# Side-chain changes in an antibody Fv designed against UPF0102 protein B5T_03501

A serine, ringed by side chains from both antibody chains, marked the site on the target, the bacterial UPF0102 protein B5T_03501. All structures and binding effects described here were computed, not measured.

Target sequence: MLGAWRGQRAEWQALRWLREQGLRPVARNYRCRRGEVDLIMTHHDTLVFIEVRWRSRRDYGGALASVTRAKQRRLHVAARHFLAHNARWGSHPCRFDVLGLEPDGDGEVRYQWVQNAFYGDQ

Starting Fv: VH: QVQLVQSGAEVKKPGASVKVSCKASGYIFIHHVIHWVRQAPGQGLEWVGWINILLDVPFYAQKFRGRVTMTRDTSISTAYMELSRLRSDDTAVYYCARRLGVEGYRGFAYWGRGTLVTVSS VL: QAVLTQPPSVSGAPGQRVTISCTGSSSNIGGDGGVHWYQQLPGTAPKLLIYGNNKRPSGVPDRFSGSKSGTSASLAITGLQAEDEADYYCQSYDDSQDTYVFGGGTQLTVL

Here is the predicted structure of the unmutated complex.
Amino acid sequence: MLGAWRGQRAEWQALRWLREQGLRPVARNYRCRRGEVDLIMTHHDTLVFIEVRWRSRRDYGGALASVTRAKQRRLHVAARHFLAHNARWGSHPCRFDVLGLEPDGDGEVRYQWVQNAFYGDQ
Amino acid sequence: QVQLVQSGAEVKKPGASVKVSCKASGYIFIHHVIHWVRQAPGQGLEWVGWINILLDVPFYAQKFRGRVTMTRDTSISTAYMELSRLRSDDTAVYYCARRLGVEGYRGFAYWGRGTLVTVSS
Amino acid sequence: QAVLTQPPSVSGAPGQRVTISCTGSSSNIGGDGGVHWYQQLPGTAPKLLIYGNNKRPSGVPDRFSGSKSGTSASLAITGLQAEDEADYYCQSYDDSQDTYVFGGGTQLTVL
């Protein structure tokens, strides 16, 4: 219950911040059998599948290191499912991004945005 | 420089299948979509479909559904279009093409030279 | 039968201005995907001439220009030259069918 609430808050903060970077929302919390993706947005001509991660300052590998291969596979499954059901978007270039949210010690949030974080099901 | 290099001309009989290849270079293959467009002799351009390379998801114009298959091999940066149960009116030059990649615009900036497929008895 | 309508042919003398029309519907030309134009010389692949209604790729002379109004688009060629003799195609995205659609083509003859 508390984890779900904090996940929703982090996702909302990520969405707001990414909109300020010029991305436009397409879908949130997209789920299918065996797959899920936190945010689907456009950045210029590219359809972007985004994993949102809350991280601490002690995560030396950064936001990308916190996304497991199993999570990458779930993102890939959800992305494929989304394109199969939304042909309008399938002819766009696609990429996977990771957005890390990190507390900075003053009650603010620092963002680490890793574009093209990975290339699919490896 | 972006290049799309296609396989050579093919002569086929009615009822056969043909598989045309399109090898990409000069850009990151998985970051883009490959389209296929054909042109019968003396006729206009006709869109066949696309394949999203990153996700291996194709989409076909309704006229070709059930006869066309689009695939790719990312290890050699190559897209394929296979057309089955060929008829004489499938005789055409088959092009692969890629969008310019400019925000909001769906025009094709990069084209292969085309592959002539002749279907005759 | 092409989804977008173009005149089958147009002609002009060297130095003159010609225009080529492209007519569609609210689901294609009237939408947001832009109208794109191609030049095709005999025996060659199409070459992108205009994208996004009125933008020229690098290397395309400024005597080629495009415009769009409502469900119609136009390609203009000024200072007509002999090498402009070619086939010209318009293209759009149709958001009702999620398809890429072409005009039937226009044969330009330079007199």

Residues were numbered sequentially along each chain. Each variant was compared with the working design, initially the starting Fv.

## 1. Heavy-chain E103N

Heavy-chain E103N left computed binding about the same and was not kept. In CDR-H3, the glutamate had rested against target H44, whereas the shorter asparagine only grazed target D45. Neither the charge nor the H44 contact appeared to contribute much.

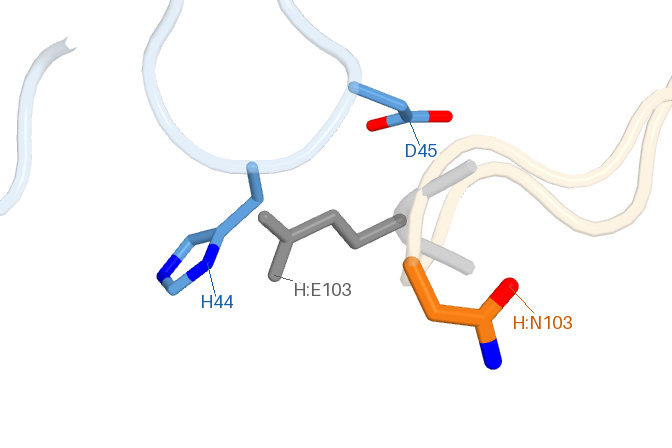
Heavy-chain E103N, with the old side chain in gray, the new in orange, and target H44 and D45 in blue. Dashes in these pictures mark polar contacts in a single prediction; only those that persist from model to model count as bonds in the text.

## 2. Heavy-chain L55D

Heavy-chain L55D was expected to reduce affinity sharply. This CDR-H2 leucine had nestled among target F49, A79, R80, L83 and F96, with its backbone hydrogen-bonded to R80. The variant could not be placed reliably on the target. Burying a carboxylate in this largely nonpolar pocket was probably too costly, even beside an arginine.

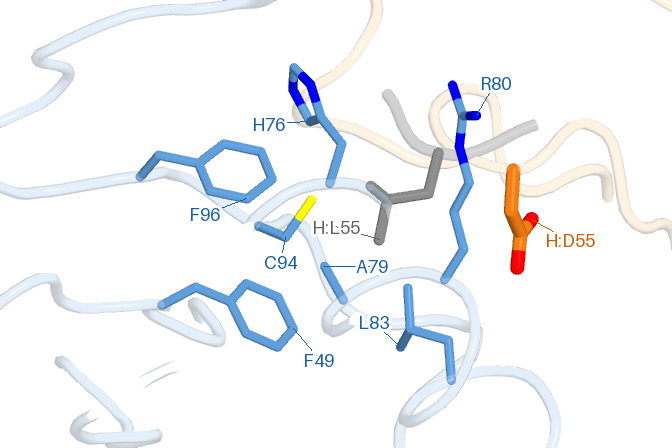
Heavy-chain L55D with target F49, A79, R80, L83 and F96.

## 3. Heavy-chain G104A

Heavy-chain G104A came out behind in the prediction. Both residues made only marginal contact with target D45, but elsewhere heavy-chain V57 lost its packing against target L83. The local contacts did not explain the decline, although CDR-H3 may have needed the backbone freedom of glycine.

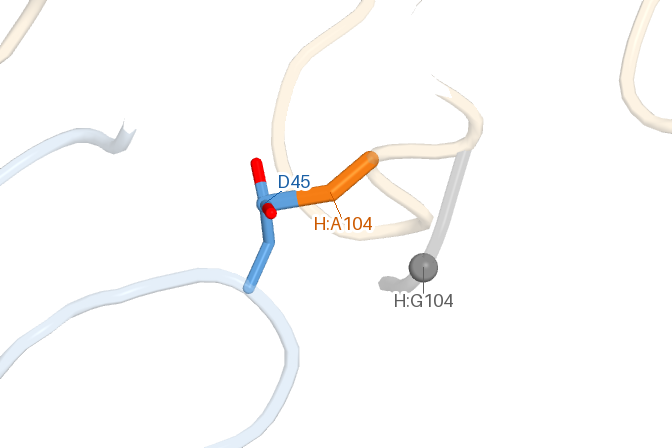
Heavy-chain G104A beside target D45.

## 4. Light-chain D98G

With light-chain D98G, computed binding went down steeply. The CDR-L3 aspartate had lain against target A87 and R88, and no dependable binding mode emerged without it. Glycine removed the side chain and its negative charge near the arginine, and may also have loosened the loop.

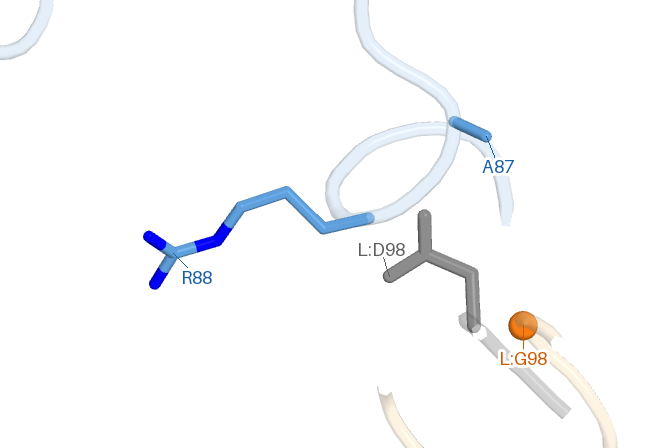
Light-chain D98G with target A87 and R88.

## 5. Heavy-chain R99N

The predicted effect of heavy-chain R99N was neutral, and the working design stayed as it was. The CDR-H3 arginine had formed a salt bridge with target D45 and a hydrogen bond to the target S91 backbone, while asparagine made no lasting contact. Heavy-chain N52 also lost its bond to target H92, and heavy-chain V57 its packing against target L83. However, heavy-chain R106 no longer sat close to target R88, and relief of that repulsion may have offset the losses.

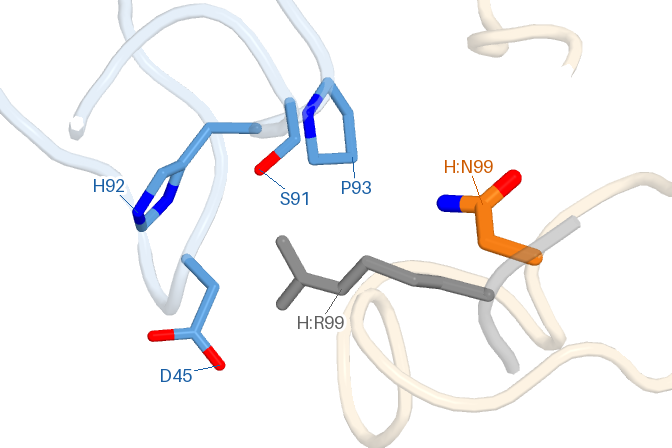
Heavy-chain R99N with target D45, S91, H92 and P93.

## 6. Heavy-chain H35Y

The heavy-chain H35Y variant was expected to be a much weaker binder. The CDR-H1 histidine had only brushed target S91, yet with tyrosine the complex could not be modelled with confidence. The larger ring may have crowded the antibody side chains surrounding that serine.

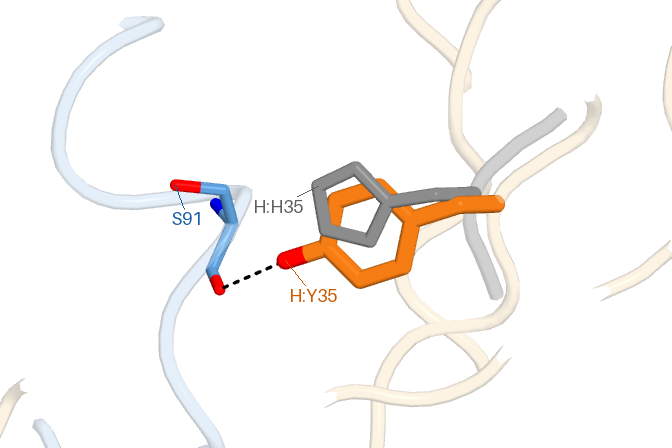
Heavy-chain H35Y near target S91.

## 7. Heavy-chain D56K

Heavy-chain D56K came out level in the prediction and was not carried forward. Both residues hydrogen-bonded to target R80 through the CDR-H2 backbone, which probably explained the tolerance of a charge reversal. A new salt bridge between heavy-chain E103 and target R24 brought no evident net benefit.

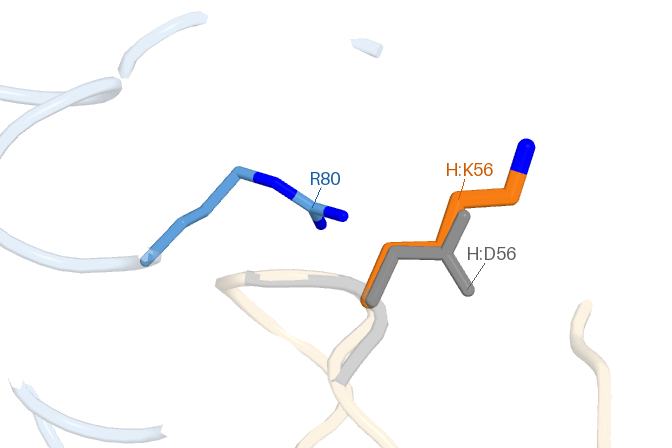
Heavy-chain D56K beside target R80.

## 8. Heavy-chain H31N

Heavy-chain H31N was expected to enhance affinity and entered the working design. The CDR-H1 histidine had only skimmed target P93, C94, N116 and Y119. Asparagine hydrogen-bonded to N116 and to the C94 backbone, and its own backbone also paired with that of C94. Its compact amide seemed well suited to the polar groups along this strand.

Elsewhere, heavy-chain H32 gained packing against target P93, and heavy-chain L55 against target H76. The gains apparently outweighed the lost contacts of heavy-chain N52 with target H92, heavy-chain V57 with target L83, and light-chain D98 with target R88.

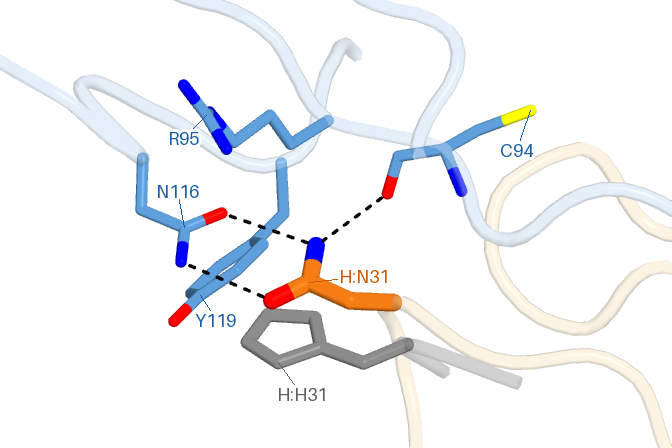
Heavy-chain H31N with target C94, R95, N116 and Y119.

## 9. Heavy-chain V33Y and N52F

Together, heavy-chain V33Y and N52F had a strongly negative predicted effect. The CDR-H1 valine had pressed against target S91, while the CDR-H2 asparagine had touched target L83 and hydrogen-bonded to the target G90 backbone. No reliable complex was obtained. The aromatic rings may have overfilled this space, and phenylalanine could not supply the hydrogen bond, but neither change was tested alone.

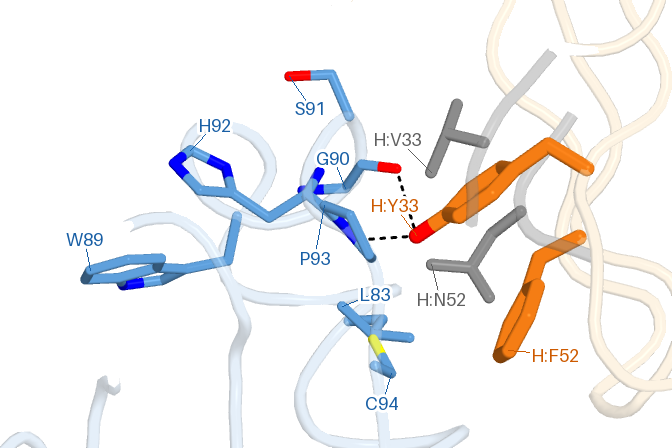
Heavy-chain V33Y and N52F with target L83, G90, S91 and H92.

## 10. Heavy-chain L55Q and light-chain Y100H

Heavy-chain L55Q with light-chain Y100H came out far behind in the prediction. The leucine had occupied the pocket lined by target F49 and F96, and the CDR-L3 tyrosine had both packed against and hydrogen-bonded to target S91. The variant's placement was uncertain. As with L55D, a polar group may have suited the pocket poorly, although the shorter histidine could also have been responsible.

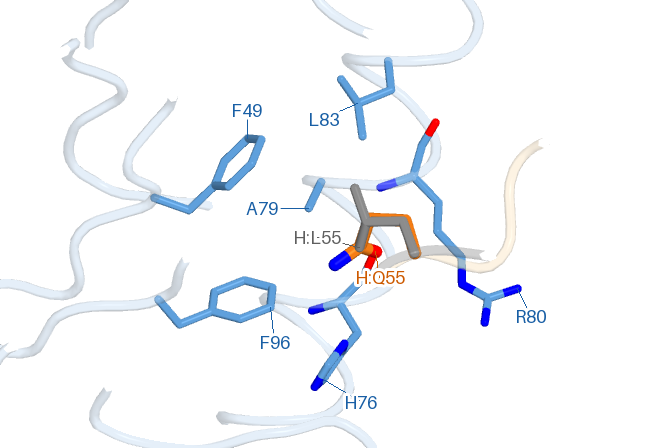
Heavy-chain L55Q with target F49, H76, A79, R80, L83 and F96.

## 11. Light-chain D98A

Light-chain D98A was expected to reduce affinity. Aspartate had packed against target A87, which alanine scarcely reached. Together with the glycine variant, this suggested that the position needed the reach or negative charge of aspartate.

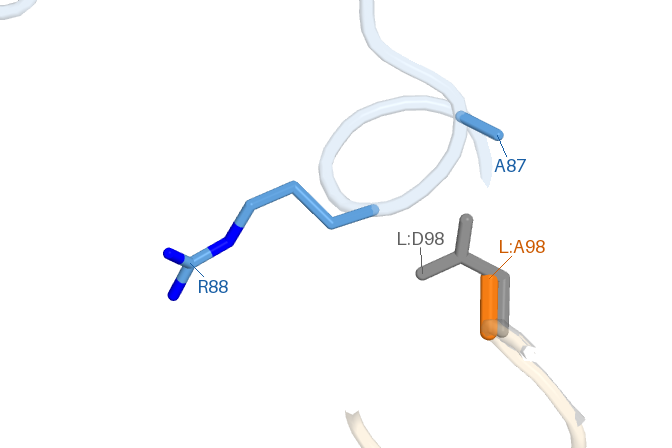
Light-chain D98A with target A87 and R88.

## 12. Heavy-chain H35R and light-chain Y93W

When heavy-chain H35R was combined with light-chain Y93W, computed binding went down greatly. The histidine had lightly touched target S91, and the CDR-L3 tyrosine target R88. The variant gave no trustworthy bound structure. Both replacements were larger, so crowding was plausible, as with H35Y, but their effects could not be separated.

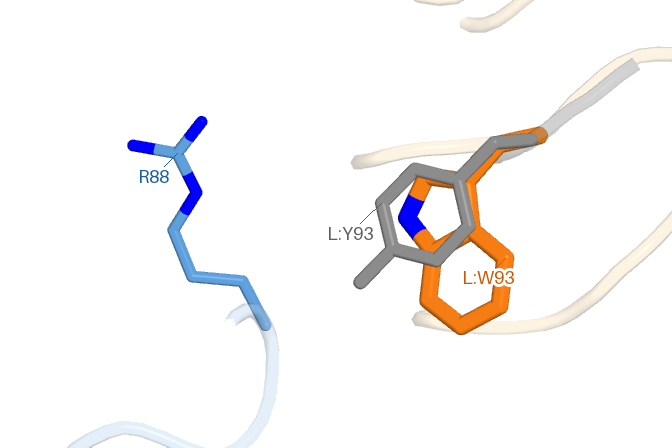
Light-chain Y93W near target R88, with the variant laid onto the earlier design's pose.

## 13. Heavy-chain G101S

With heavy-chain G101S, computed binding went up, and the change joined H31N in the working design. Like glycine, the CDR-H3 serine only grazed target D45, so its direct contacts did not explain the gain. Light-chain D98 regained its packing against target R88, which suggested an indirect effect, perhaps through loop shape.

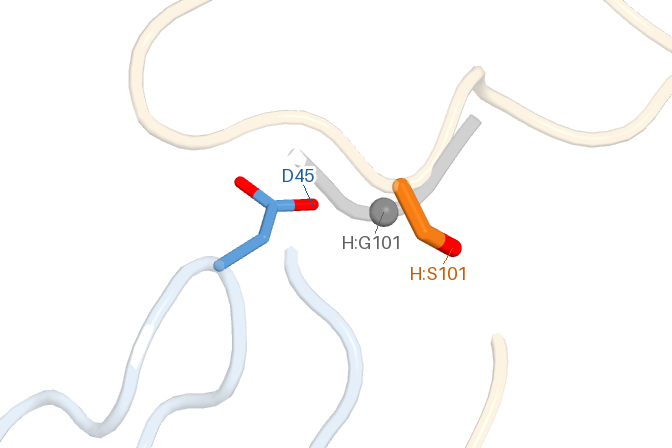
Heavy-chain G101S beside target D45.

## 14. Heavy-chain V33A

The heavy-chain V33A variant was expected to be a far weaker binder. Alanine still lay against target S91, but the surrounding network shifted. Heavy-chain R106 lost its hydrogen bond to that serine, and heavy-chain R99 switched from the serine's backbone to its side chain. New contacts of heavy-chain R99 with target H92 and heavy-chain G104 with target D45 did not compensate. The branched valine may have helped hold its neighbours in place.

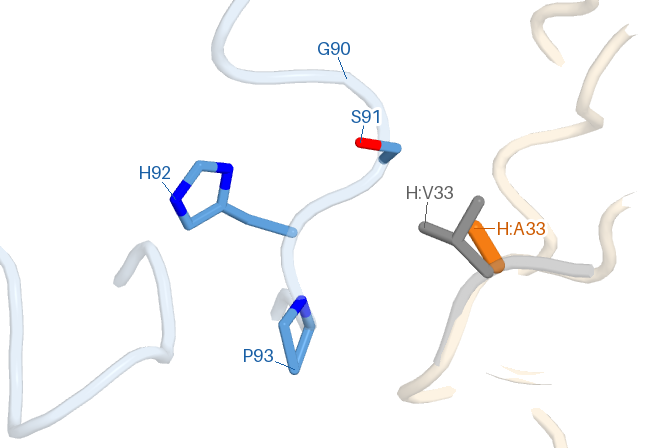
Heavy-chain V33A with target G90, S91, H92 and P93.

## 15. Heavy-chain N52D

The predicted effect of heavy-chain N52D was strongly negative. Asparagine had contacted target L83 and hydrogen-bonded to the target G90 backbone, whereas the aspartate variant found no convincing orientation. Although similar in size, a carboxylate cannot donate a hydrogen bond to a backbone carbonyl, and its charge was probably costly to bury.

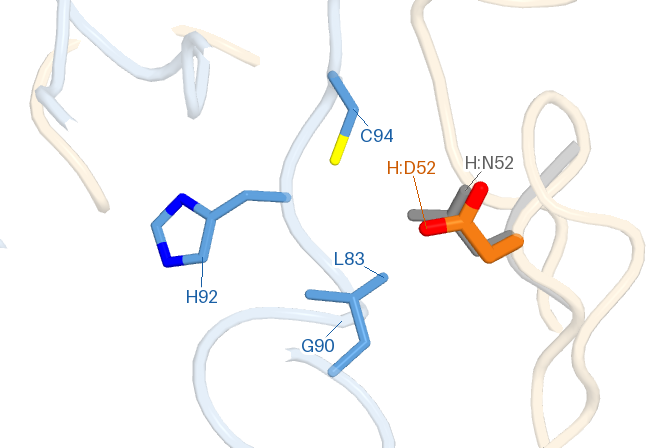
Heavy-chain N52D with target L83, G90, H92 and C94, overlaid on the earlier design's pose.

## 16. Heavy-chain P58T and light-chain Q97T

Heavy-chain P58T with light-chain Q97T came out ahead in the prediction, and both changes were kept. Neither position, in CDR-H2 and CDR-L3 respectively, contacted the target consistently before or after. Heavy-chain N52 recovered its hydrogen bond to the target H92 backbone and heavy-chain V57 its packing against target L83, while light-chain D98 lost its packing against target R88. Replacing proline may have let CDR-H2 settle closer, but neither change could be credited individually.

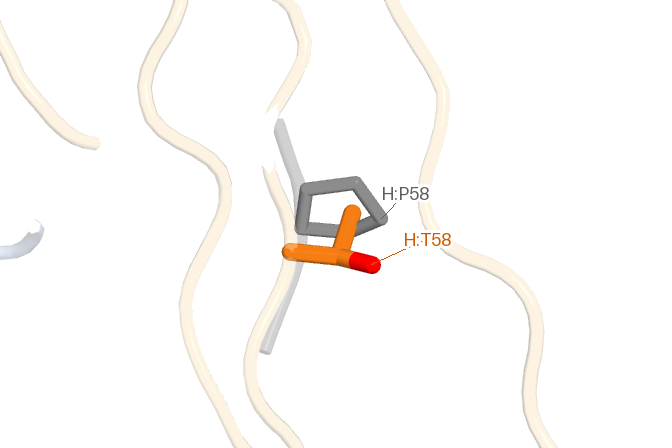
Heavy-chain P58T, with no target residue close enough to be drawn.

## 17. Heavy-chain N31W

Heavy-chain N31W was expected to reduce affinity greatly. Tryptophan leaned against target N116 but lost the hydrogen bonds to that residue and to target C94, and heavy-chain H32 no longer packed against target P93. As with the original histidine, a ring seemed a poor substitute for the small amide.

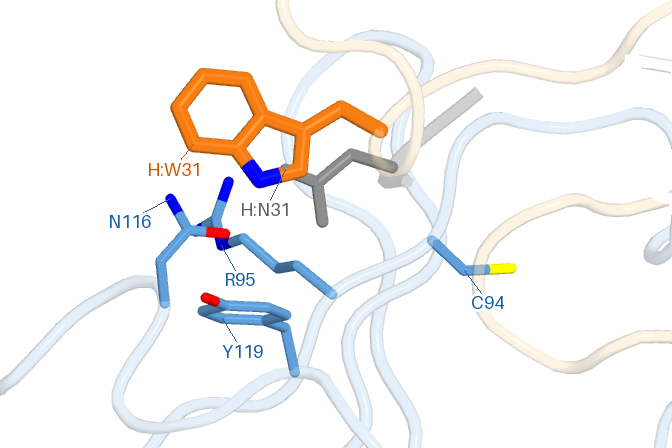
Heavy-chain N31W with target C94, R95, N116 and Y119.

## The final design and what the target favored

Variant 16 was the best overall, carrying heavy-chain H31N, P58T and G101S and light-chain Q97T. It was expected to be a much stronger binder than the starting Fv, and its interface was modelled with confidence.

Final Fv: VH: QVQLVQSGAEVKKPGASVKVSCKASGYIFINHVIHWVRQAPGQGLEWVGWINILLDVTFYAQKFRGRVTMTRDTSISTAYMELSRLRSDDTAVYYCARRLSVEGYRGFAYWGRGTLVTVSS VL: QAVLTQPPSVSGAPGQRVTISCTGSSSNIGGDGGVHWYQQLPGTAPKLLIYGNNKRPSGVPDRFSGSKSGTSASLAITGLQAEDEADYYCQSYDDSTDTYVFGGGTQLTVL

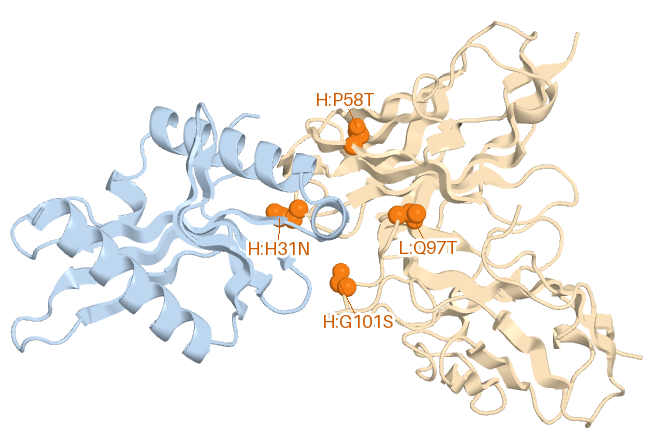
The final complex, with the target in pale blue, the Fv in pale orange and the side chains that differ from the start as orange spheres.

The predictions favored a nonpolar anchor flanked by precise hydrogen bonds to the target backbone. Leucine at heavy-chain 55 filled the pocket around target F49, L83 and F96, while neutral amides at heavy-chain 31 and 52 engaged the backbone at target C94, G90 and H92. Target S91 was enclosed by heavy-chain V33, W50 and R106 and light-chain Y100, of which only the valine was tested alone. Aspartate was preferred at light-chain 98, serine at heavy-chain 101 and glycine at heavy-chain 104, with threonines at heavy-chain 58 and light-chain 97 favored as a pair.

The charges at heavy-chain 56, 99 and 103 could each be replaced with little predicted effect. The changes to avoid were a carboxylate at heavy-chain 52 or 55, added bulk at heavy-chain 31 or 35, and a shortened side chain at heavy-chain 33 or light-chain 98.